The target is ArsR, the arsenical resistance repressor from Bacillota. Its site is a largely helical surface, with aliphatic and aromatic side chains interspersed with polar ones and a few residues contributed by loops and a strand.

Target sequence: MKEKDLAIMEQFRKCIPIFSVLNDAKRQEIILILTDFPGEGLTVNGITERIDLSRPAVSHHLKVLKQAGVIGVRSCGVENHYYLTFKAALRNLKILVAQVEASCDLR

The binder is an 83-residue minibinder that meets this site with its second and third helices.

Starting sequence: SKRARELLEKAKEKAEEAIEKTKKRIKKSGPELRKLFERLLELTEAAQDLVNAFEKSGLSDDKKEQFYENFITFFAGVIKLAN

Predicted starting complex, target first:
Amino acid sequence: MKEKDLAIMEQFRKCIPIFSVLNDAKRQEIILILTDFPGEGLTVNGITERIDLSRPAVSHHLKVLKQAGVIGVRSCGVENHYYLTFKAALRNLKILVAQVEASCDLR
Amino acid sequence: SKRARELLEKAKEKAEEAIEKTKKRIKKSGPELRKLFERLLELTEAAQDLVNAFEKSGLSDDKKEQFYENFITFFAGVIKLAN
Repeated sequence: MKEKDLAIMEQFRKCIPIFSVLNDAKRQEIILILTDFPGEGLTVNGITERIDLSRPAVSHHLKVLKQAGVIGVRSCGVENHYYLTFKAALRNLKILVAQVEASCDLR
Repeated sequence: SKRARELLEKAKEKAEEAIEKTKKRIKKSGPELRKLFERLLELTEAAQDLVNAFEKSGLSDDKKEQFYENFITFFAGVIKLAN
């Protein structure tokens, strides 16, 4: 496998969480809840109050969303606030686009 | 291959639908929510660019099929979220 192909495969693996993150009904429900609080976001407890899941289950889904770059976290006083952003997901996917496009020979 | 071609066409169709639905959601959204869906639109357009780039790549059909399946999954999720 060429060195360029190995780099593409490595970056693609980093992007795999992005491709599957929306493929879960509860994660989509969490995203929709957060659309009602676009600037400030919500704490884990705030999300848990609005969805039929245990707090540990909500925390797990937030970890998955964060790993995929769909949400960010900011500290407000003693608690973390989770907010919808997509910024890290977009950054990682654009890196992959650039790598794949650079690997194509264009005349 | 026939399967890679079928998945490519499905990925292209889903990409167009996802983009269209996200644009519709942006039009009916207020300023903060519009900003978030505009980022989702950019992400979806980047995924569409990947479909096109992998089509032109020299990667094996088996790898292309795997990539196209991932893109189809992503676009389907965007379509659901944008509804």

All structures and changes in binding here come from computed predictions, and none is measured in the lab. Each mutant is made from, and compared with, the incumbent, meaning the best design so far.

Binder L43, in helix 2, lies against target A89, L90 and L93, while binder F74, in helix 3, rests on target I18 and F19. Does L43I + F74M favour binding or disfavour it? The prediction disfavours it, and the starting design stays. The mutant cannot be placed reliably on the target, so its contacts are unknown. Branching nearer the backbone at 43 or losing the ring at 74 could spoil the fit, but the two effects cannot be separated.

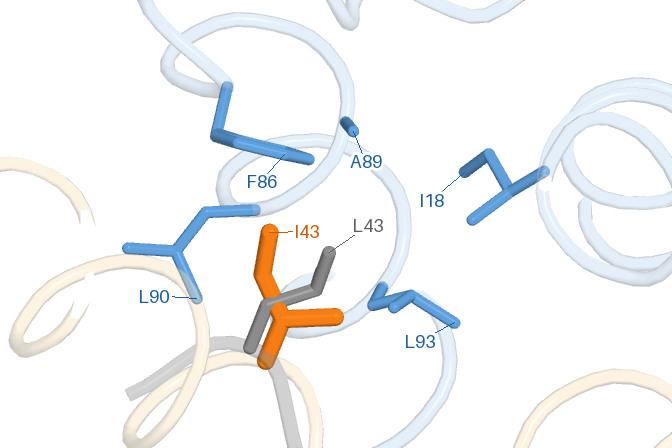
L43I beside target I18, F86, A89, L90 and L93, with the old side chain gray, the new one orange and target residues blue. The close-ups each come from a single predicted structure, whose polar contacts are dashed; the text counts only contacts that most of the models share.

Binder E32, in helix 2, touches target P38. Is complex formation favoured or disfavoured by E32H? It is predicted to be strongly favoured, and this mutant becomes the incumbent. Histidine still touches P38, but other contacts shift. Binder L36 trades target L84 for I31 and F86, binder L43 also reaches F86, and binder R39 moves away from target K87. The gain may come from better hydrophobic packing and less repulsion between positive charges, though how histidine brings this about is unclear.

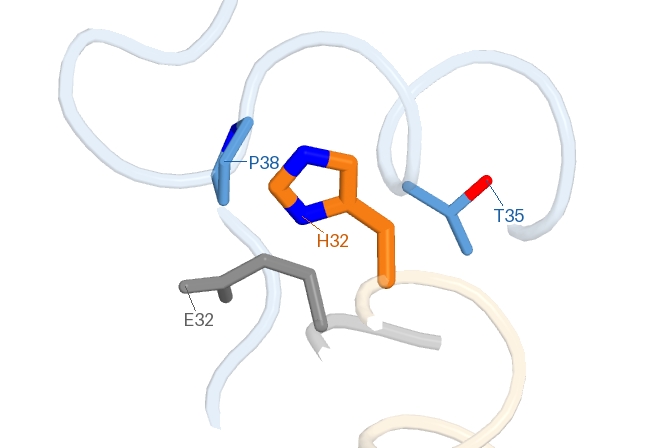
E32H beside target T35 and P38, with the old binder laid onto the new pose.

Binder K80, in helix 3, only grazes target N23 and Q28. Does K80S disrupt the binder's association with the target? No, association is predicted to improve, and the mutation is kept. Serine forms a hydrogen bond to Q28, and binder H32 gains contact with target T35. A short hydroxyl side chain probably meets the glutamine's amide more readily than a long, flexible lysine does.

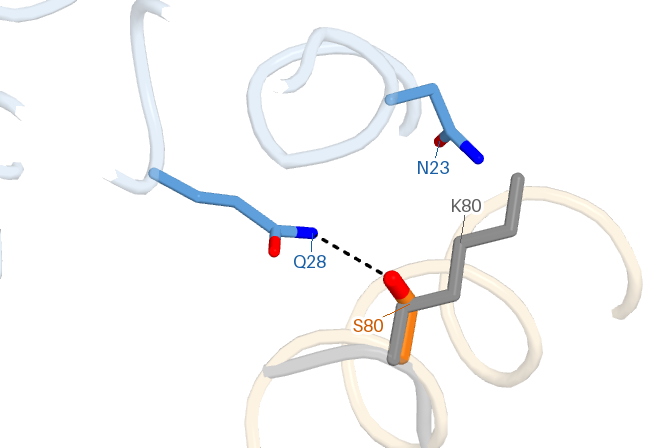
K80S with target N23 and Q28.

Binder L50, in helix 2, sits against target L96 and V97. Does L50K favour binding or disfavour it? It strongly disfavours predicted binding, so leucine stays. No dependable arrangement of the complex emerges. The likely reason is that lysine would have to shed water from its charged tip to lie on an aliphatic patch that offers nothing in return.

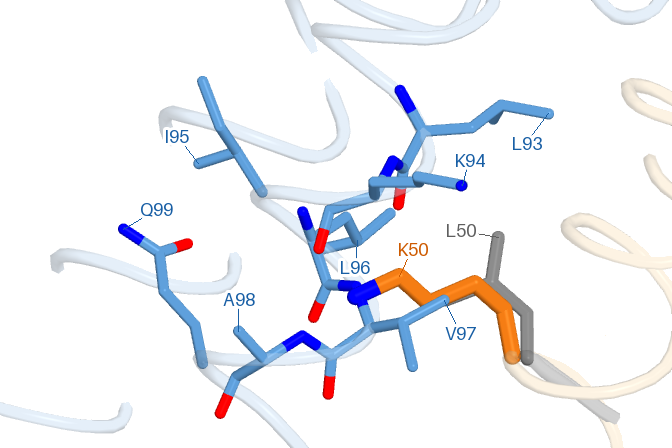
L50K laid onto the earlier design's pose, with target residues L93 through Q99.

In helix 2, binder A47 brushes target L93 and binder K56 brushes target C104. Is complex formation favoured or disfavoured by A47L + K56R? It is disfavoured in the prediction, and neither mutation is kept. Leucine reaches target F19 and L93, while arginine only skims target E101, C104 and L106. Binder L40 gains target F86, but binder A46, F54 and L81 lose target L93, L96 and L22, respectively. Added bulk may shift the helices off their existing contacts, though neither mutation is tested alone.

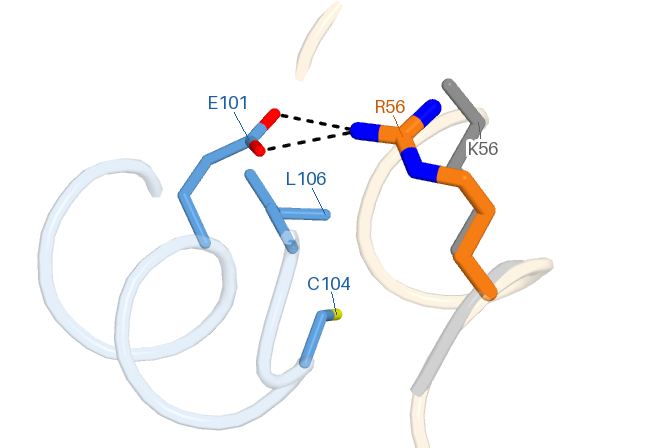
K56R with target E101, C104 and L106.

Binder A46, in helix 2, contacts target L93, and binder F71, in helix 3, contacts target F19. Does A46W + F71W disrupt association? Yes, modelled association is severely disrupted, and the incumbent stands. W46 spreads over target L93, K94 and V97, and W71 touches F19 and L93. Binder E42 gains a salt bridge to target K94, while binder D49 loses target V97. These mostly added contacts do not explain the drop, although two bulky indoles around L93 may be more than the interface can accommodate.

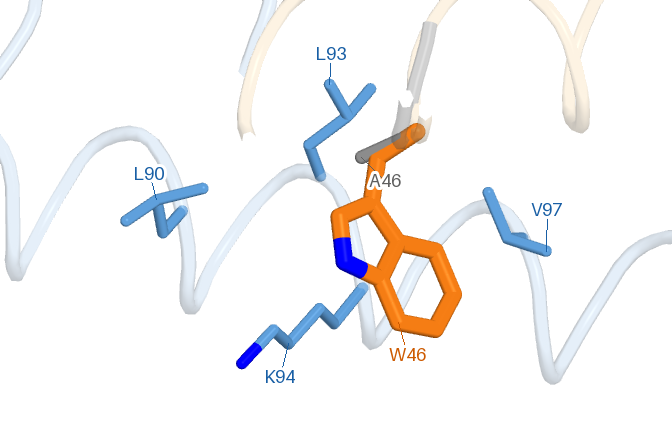
A46W with target L90, L93, K94 and V97.

Binder F74 lies on target I18 and F19, and its backbone is hydrogen bonded to that of F19. One turn along helix 3, G77 lightly touches target L22, N23 and Q28. Does F74M + G77A favour binding or disfavour it? It is predicted to disfavour it heavily, and both mutations are dropped. Methionine keeps contact with F19 but loses I18 and the hydrogen bond, while alanine presses on L22 and N23. Binder T73 gains target N23, and binder L81 loses target L22. The missing ring, a methyl group wedged between the chains, or both could be responsible.

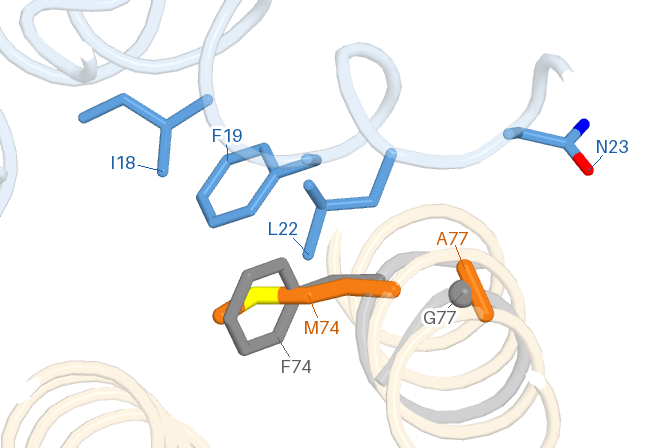
F74M + G77A with target I18, F19, L22 and N23.

Binder N70, in helix 3, rests against target F12 and F19. Is complex formation favoured or disfavoured by N70A? Neither; predicted formation is about the same, and N70 stays. Alanine touches both rings too, which suggests that the asparagine's amide adds little on this aromatic patch.

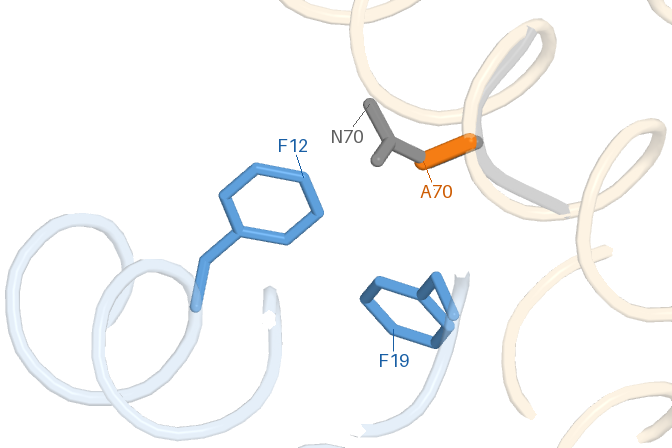
N70A with target F12 and F19.

Binder S80 is hydrogen bonded to target Q28. Does S80L disrupt association? Yes, association is predicted to weaken, so serine is retained. Leucine makes only glancing contact with Q28, and binder F54 loses target L96. A hydrocarbon side chain cannot replace the hydrogen bond, which is probably part of the cost.

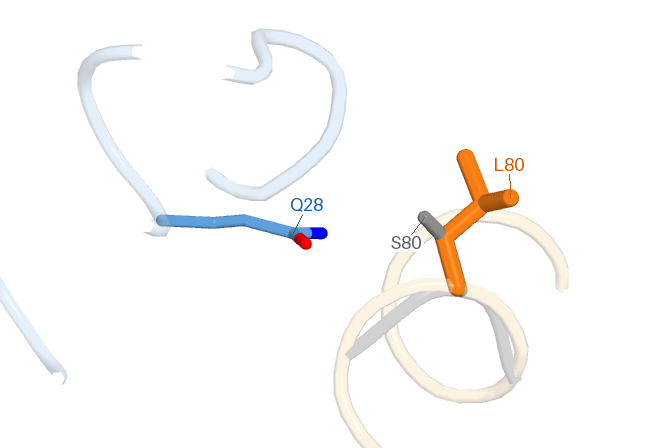
S80L with target Q28.

Histidine can also be put in place of binder S80, the partner of target Q28. Does S80H favour binding or disfavour it? It disfavours computed binding, and the incumbent is unchanged. Histidine both lies against Q28 and hydrogen bonds to it, yet binder F54 loses target L96 and binder K63 loses target M9. A hydrogen bond alone thus seems insufficient, and making room for the ring may loosen distant contacts.

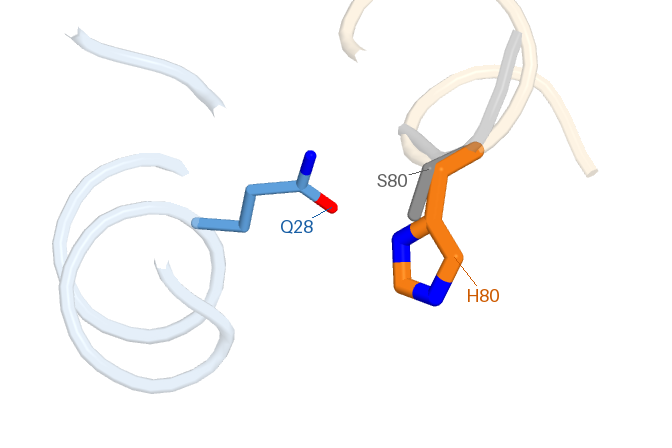
S80H with target Q28.

In the incumbent, binder L43 nestles among target F86, A89, L90 and L93. Is complex formation favoured or disfavoured by L43K? It is predicted to be strongly disfavoured, and leucine remains. The modelled complex is too uncertain to read contacts from. As at position 50, burying a charge among nonpolar side chains is the likely penalty.

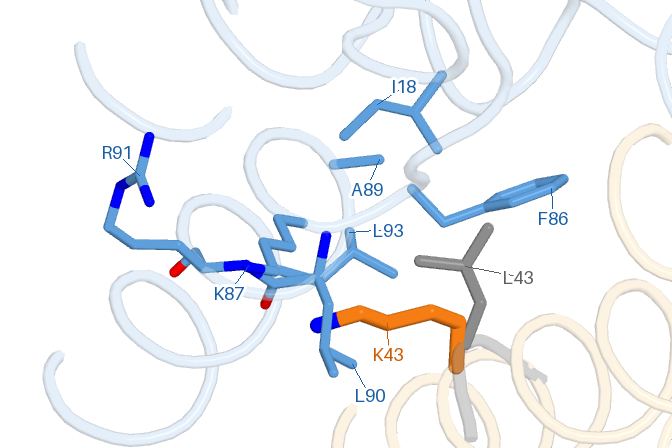
L43K laid onto the earlier design's pose, with target residues including F86, A89, L90 and L93.

Binder G77 sits just within reach of target L22, N23 and Q28, and binder S80 bonds to that same glutamine. Does G77V + S80N disrupt association? Yes, the predicted disruption is large, and the pair is discarded. The binder finds no convincing position on the target. Branched valine may not fit where glycine lets the helix come close, and asparagine may be too long to bond as serine does, but the share of each is unknown.

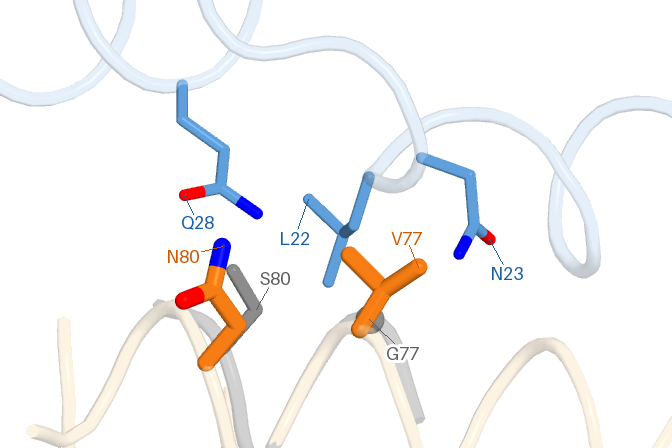
G77V + S80N laid onto the earlier design's pose, with target L22, N23 and Q28.

Binder S80 offers its hydroxyl to target Q28, and tyrosine also carries a hydroxyl. Does S80Y favour binding or disfavour it? It sharply disfavours modelled binding, so S80 stays. Tyrosine leans on Q28 without a hydrogen bond. Binder L40 gains target F86, but binder H32 loses target T35, binder F54 loses target L96, and binder F74 loses its backbone bond to target F19. Together with leucine and histidine, this suggests that position 80 has little room for a large side chain.

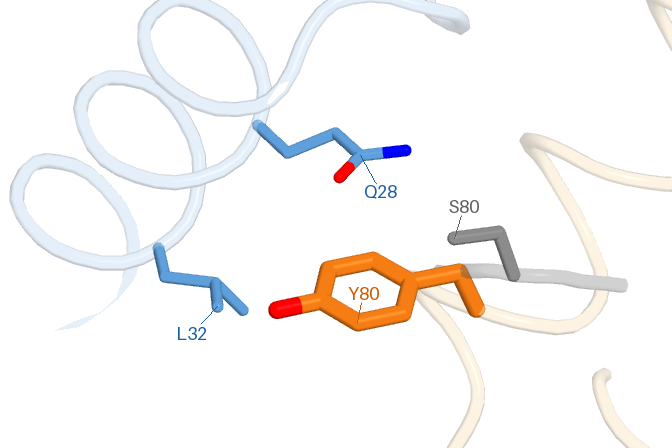
S80Y with target Q28 and L32.

Binder R39, in helix 2, touches target F86 and hydrogen bonds to the backbone of target T85, while binder F71 lies on target F19. Is complex formation favoured or disfavoured by R39S + F71L? It is favoured in the prediction, and both mutations enter the incumbent. Serine keeps F86 without the bond to T85, and leucine keeps F19. Binder Q66 gains target F12, while binder F54 loses target I8 and L96. Smaller side chains may let the helices settle better, but the contacts give no clear explanation, and neither mutation can be credited alone.

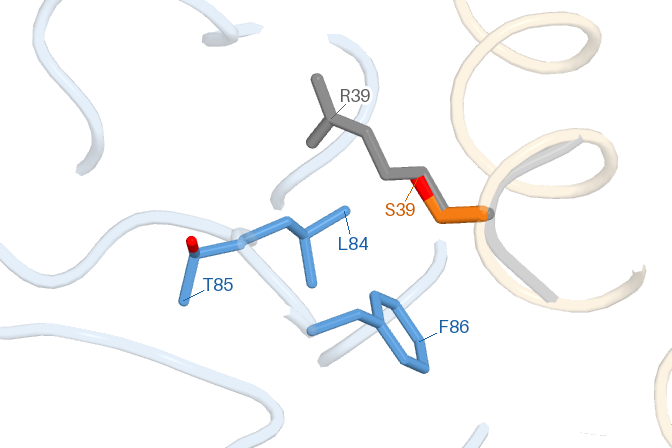
R39S with target L84, T85 and F86.

In helix 3, binder T73 skims target F19 and N23, and binder L81 lies against target L22, Q28 and L32. Does T73V + L81F disrupt association? No, predicted association is essentially unaffected, and the incumbent stays. Valine remains as peripheral as threonine. Phenylalanine keeps the leucine's partners and adds target I31, but the backbone of binder G77 loses a hydrogen bond that it makes to target Q28 in the incumbent. The gain and loss may cancel.

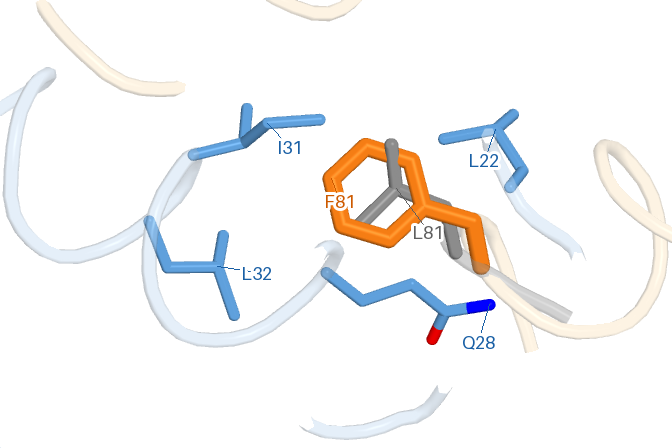
L81F with target L22, Q28, I31 and L32.

Binder S39 contacts target F86. Does S39N favour binding or disfavour it? Neither, it seems from the prediction, and serine is kept. Asparagine touches the same ring, so either of these compact, neutral side chains appears to serve.

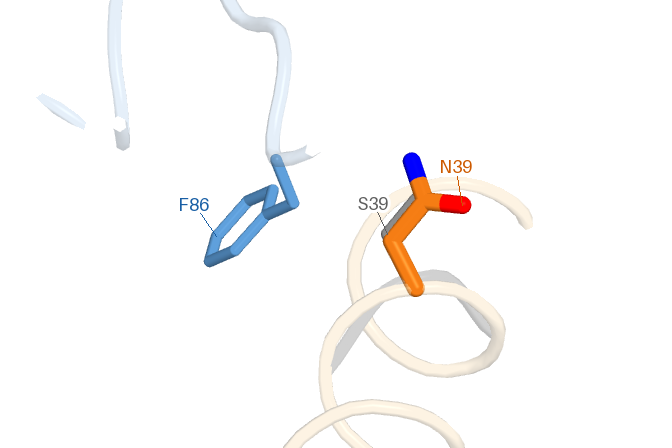
S39N with target F86.

Binder H32 now only brushes target T35 and D36. Is complex formation favoured or disfavoured by H32K? Neither; computed formation hardly changes, and histidine stays. Lysine is just as loosely engaged with both residues and forms no salt bridge to D36. The earlier gain at this position may therefore owe more to removing glutamate near an acidic target residue than to anything special about histidine.

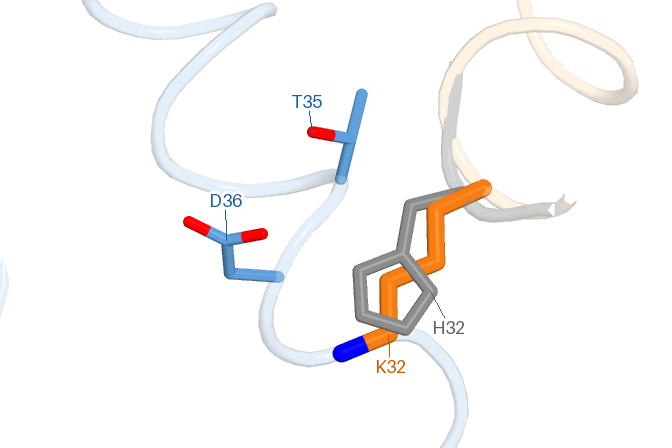
H32K with target T35 and D36.

Binder T73 still grazes target F19 and N23, and binder L81 still meets target L22, Q28 and L32. Does T73Q + L81F disrupt association? No, association is expected to be much the same, and neither mutation is adopted. Glutamine reaches target S20. Phenylalanine again adds target I31, and the backbone bond from binder G77 to target Q28 again disappears. That trade accompanies both replacements at 73, so it probably belongs to L81F.

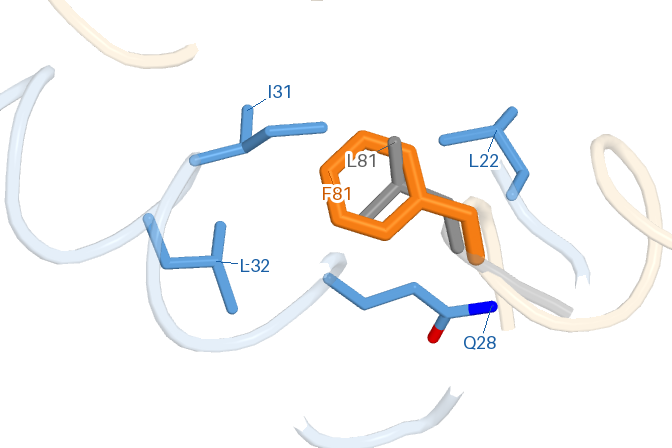
L81F, from T73Q + L81F, with target L22, Q28, I31 and L32.

The best design overall carries E32H + R39S + F71L + K80S. It is predicted to bind far better than the start, and its interface is modelled with confidence.

Final sequence: SKRARELLEKAKEKAEEAIEKTKKRIKKSGPHLRKLFESLLELTEAAQDLVNAFEKSGLSDDKKEQFYENLITFFAGVISLAN

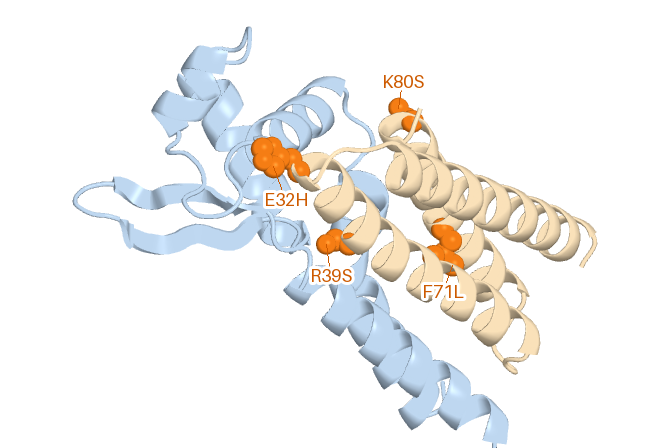
The whole final complex, with the target pale blue, the binder pale orange and the side chains that differ from the start as orange spheres.

Against this target, the predictions favour a binder with a hydrophobic face of moderate bulk. On helix 2, that means leucines: L36 against target I31, T35 and F86, L43 among target F86, A89, L90 and L93, and L50 on target L96 and V97. On helix 3, binder F67, L71 and F74 cover target M9, F12, I18 and F19, while leucine or phenylalanine at 81 meets target L22 and L32. Beside target Q28, the predictions favour small residues that can hydrogen bond, namely glycine at 77 through its backbone and serine at 80 through its hydroxyl.

There is more freedom elsewhere on the binder: histidine or lysine in place of glutamate at 32, serine or asparagine at 39, asparagine or alanine at 70, and several choices at 73. The predictions argue against lysine at 43 or 50 and against large side chains at 80. Less certainly, because these mutations appear only in pairs, they also discourage replacing F74, putting tryptophan at 71, and adding bulk at 46, 47 or 77.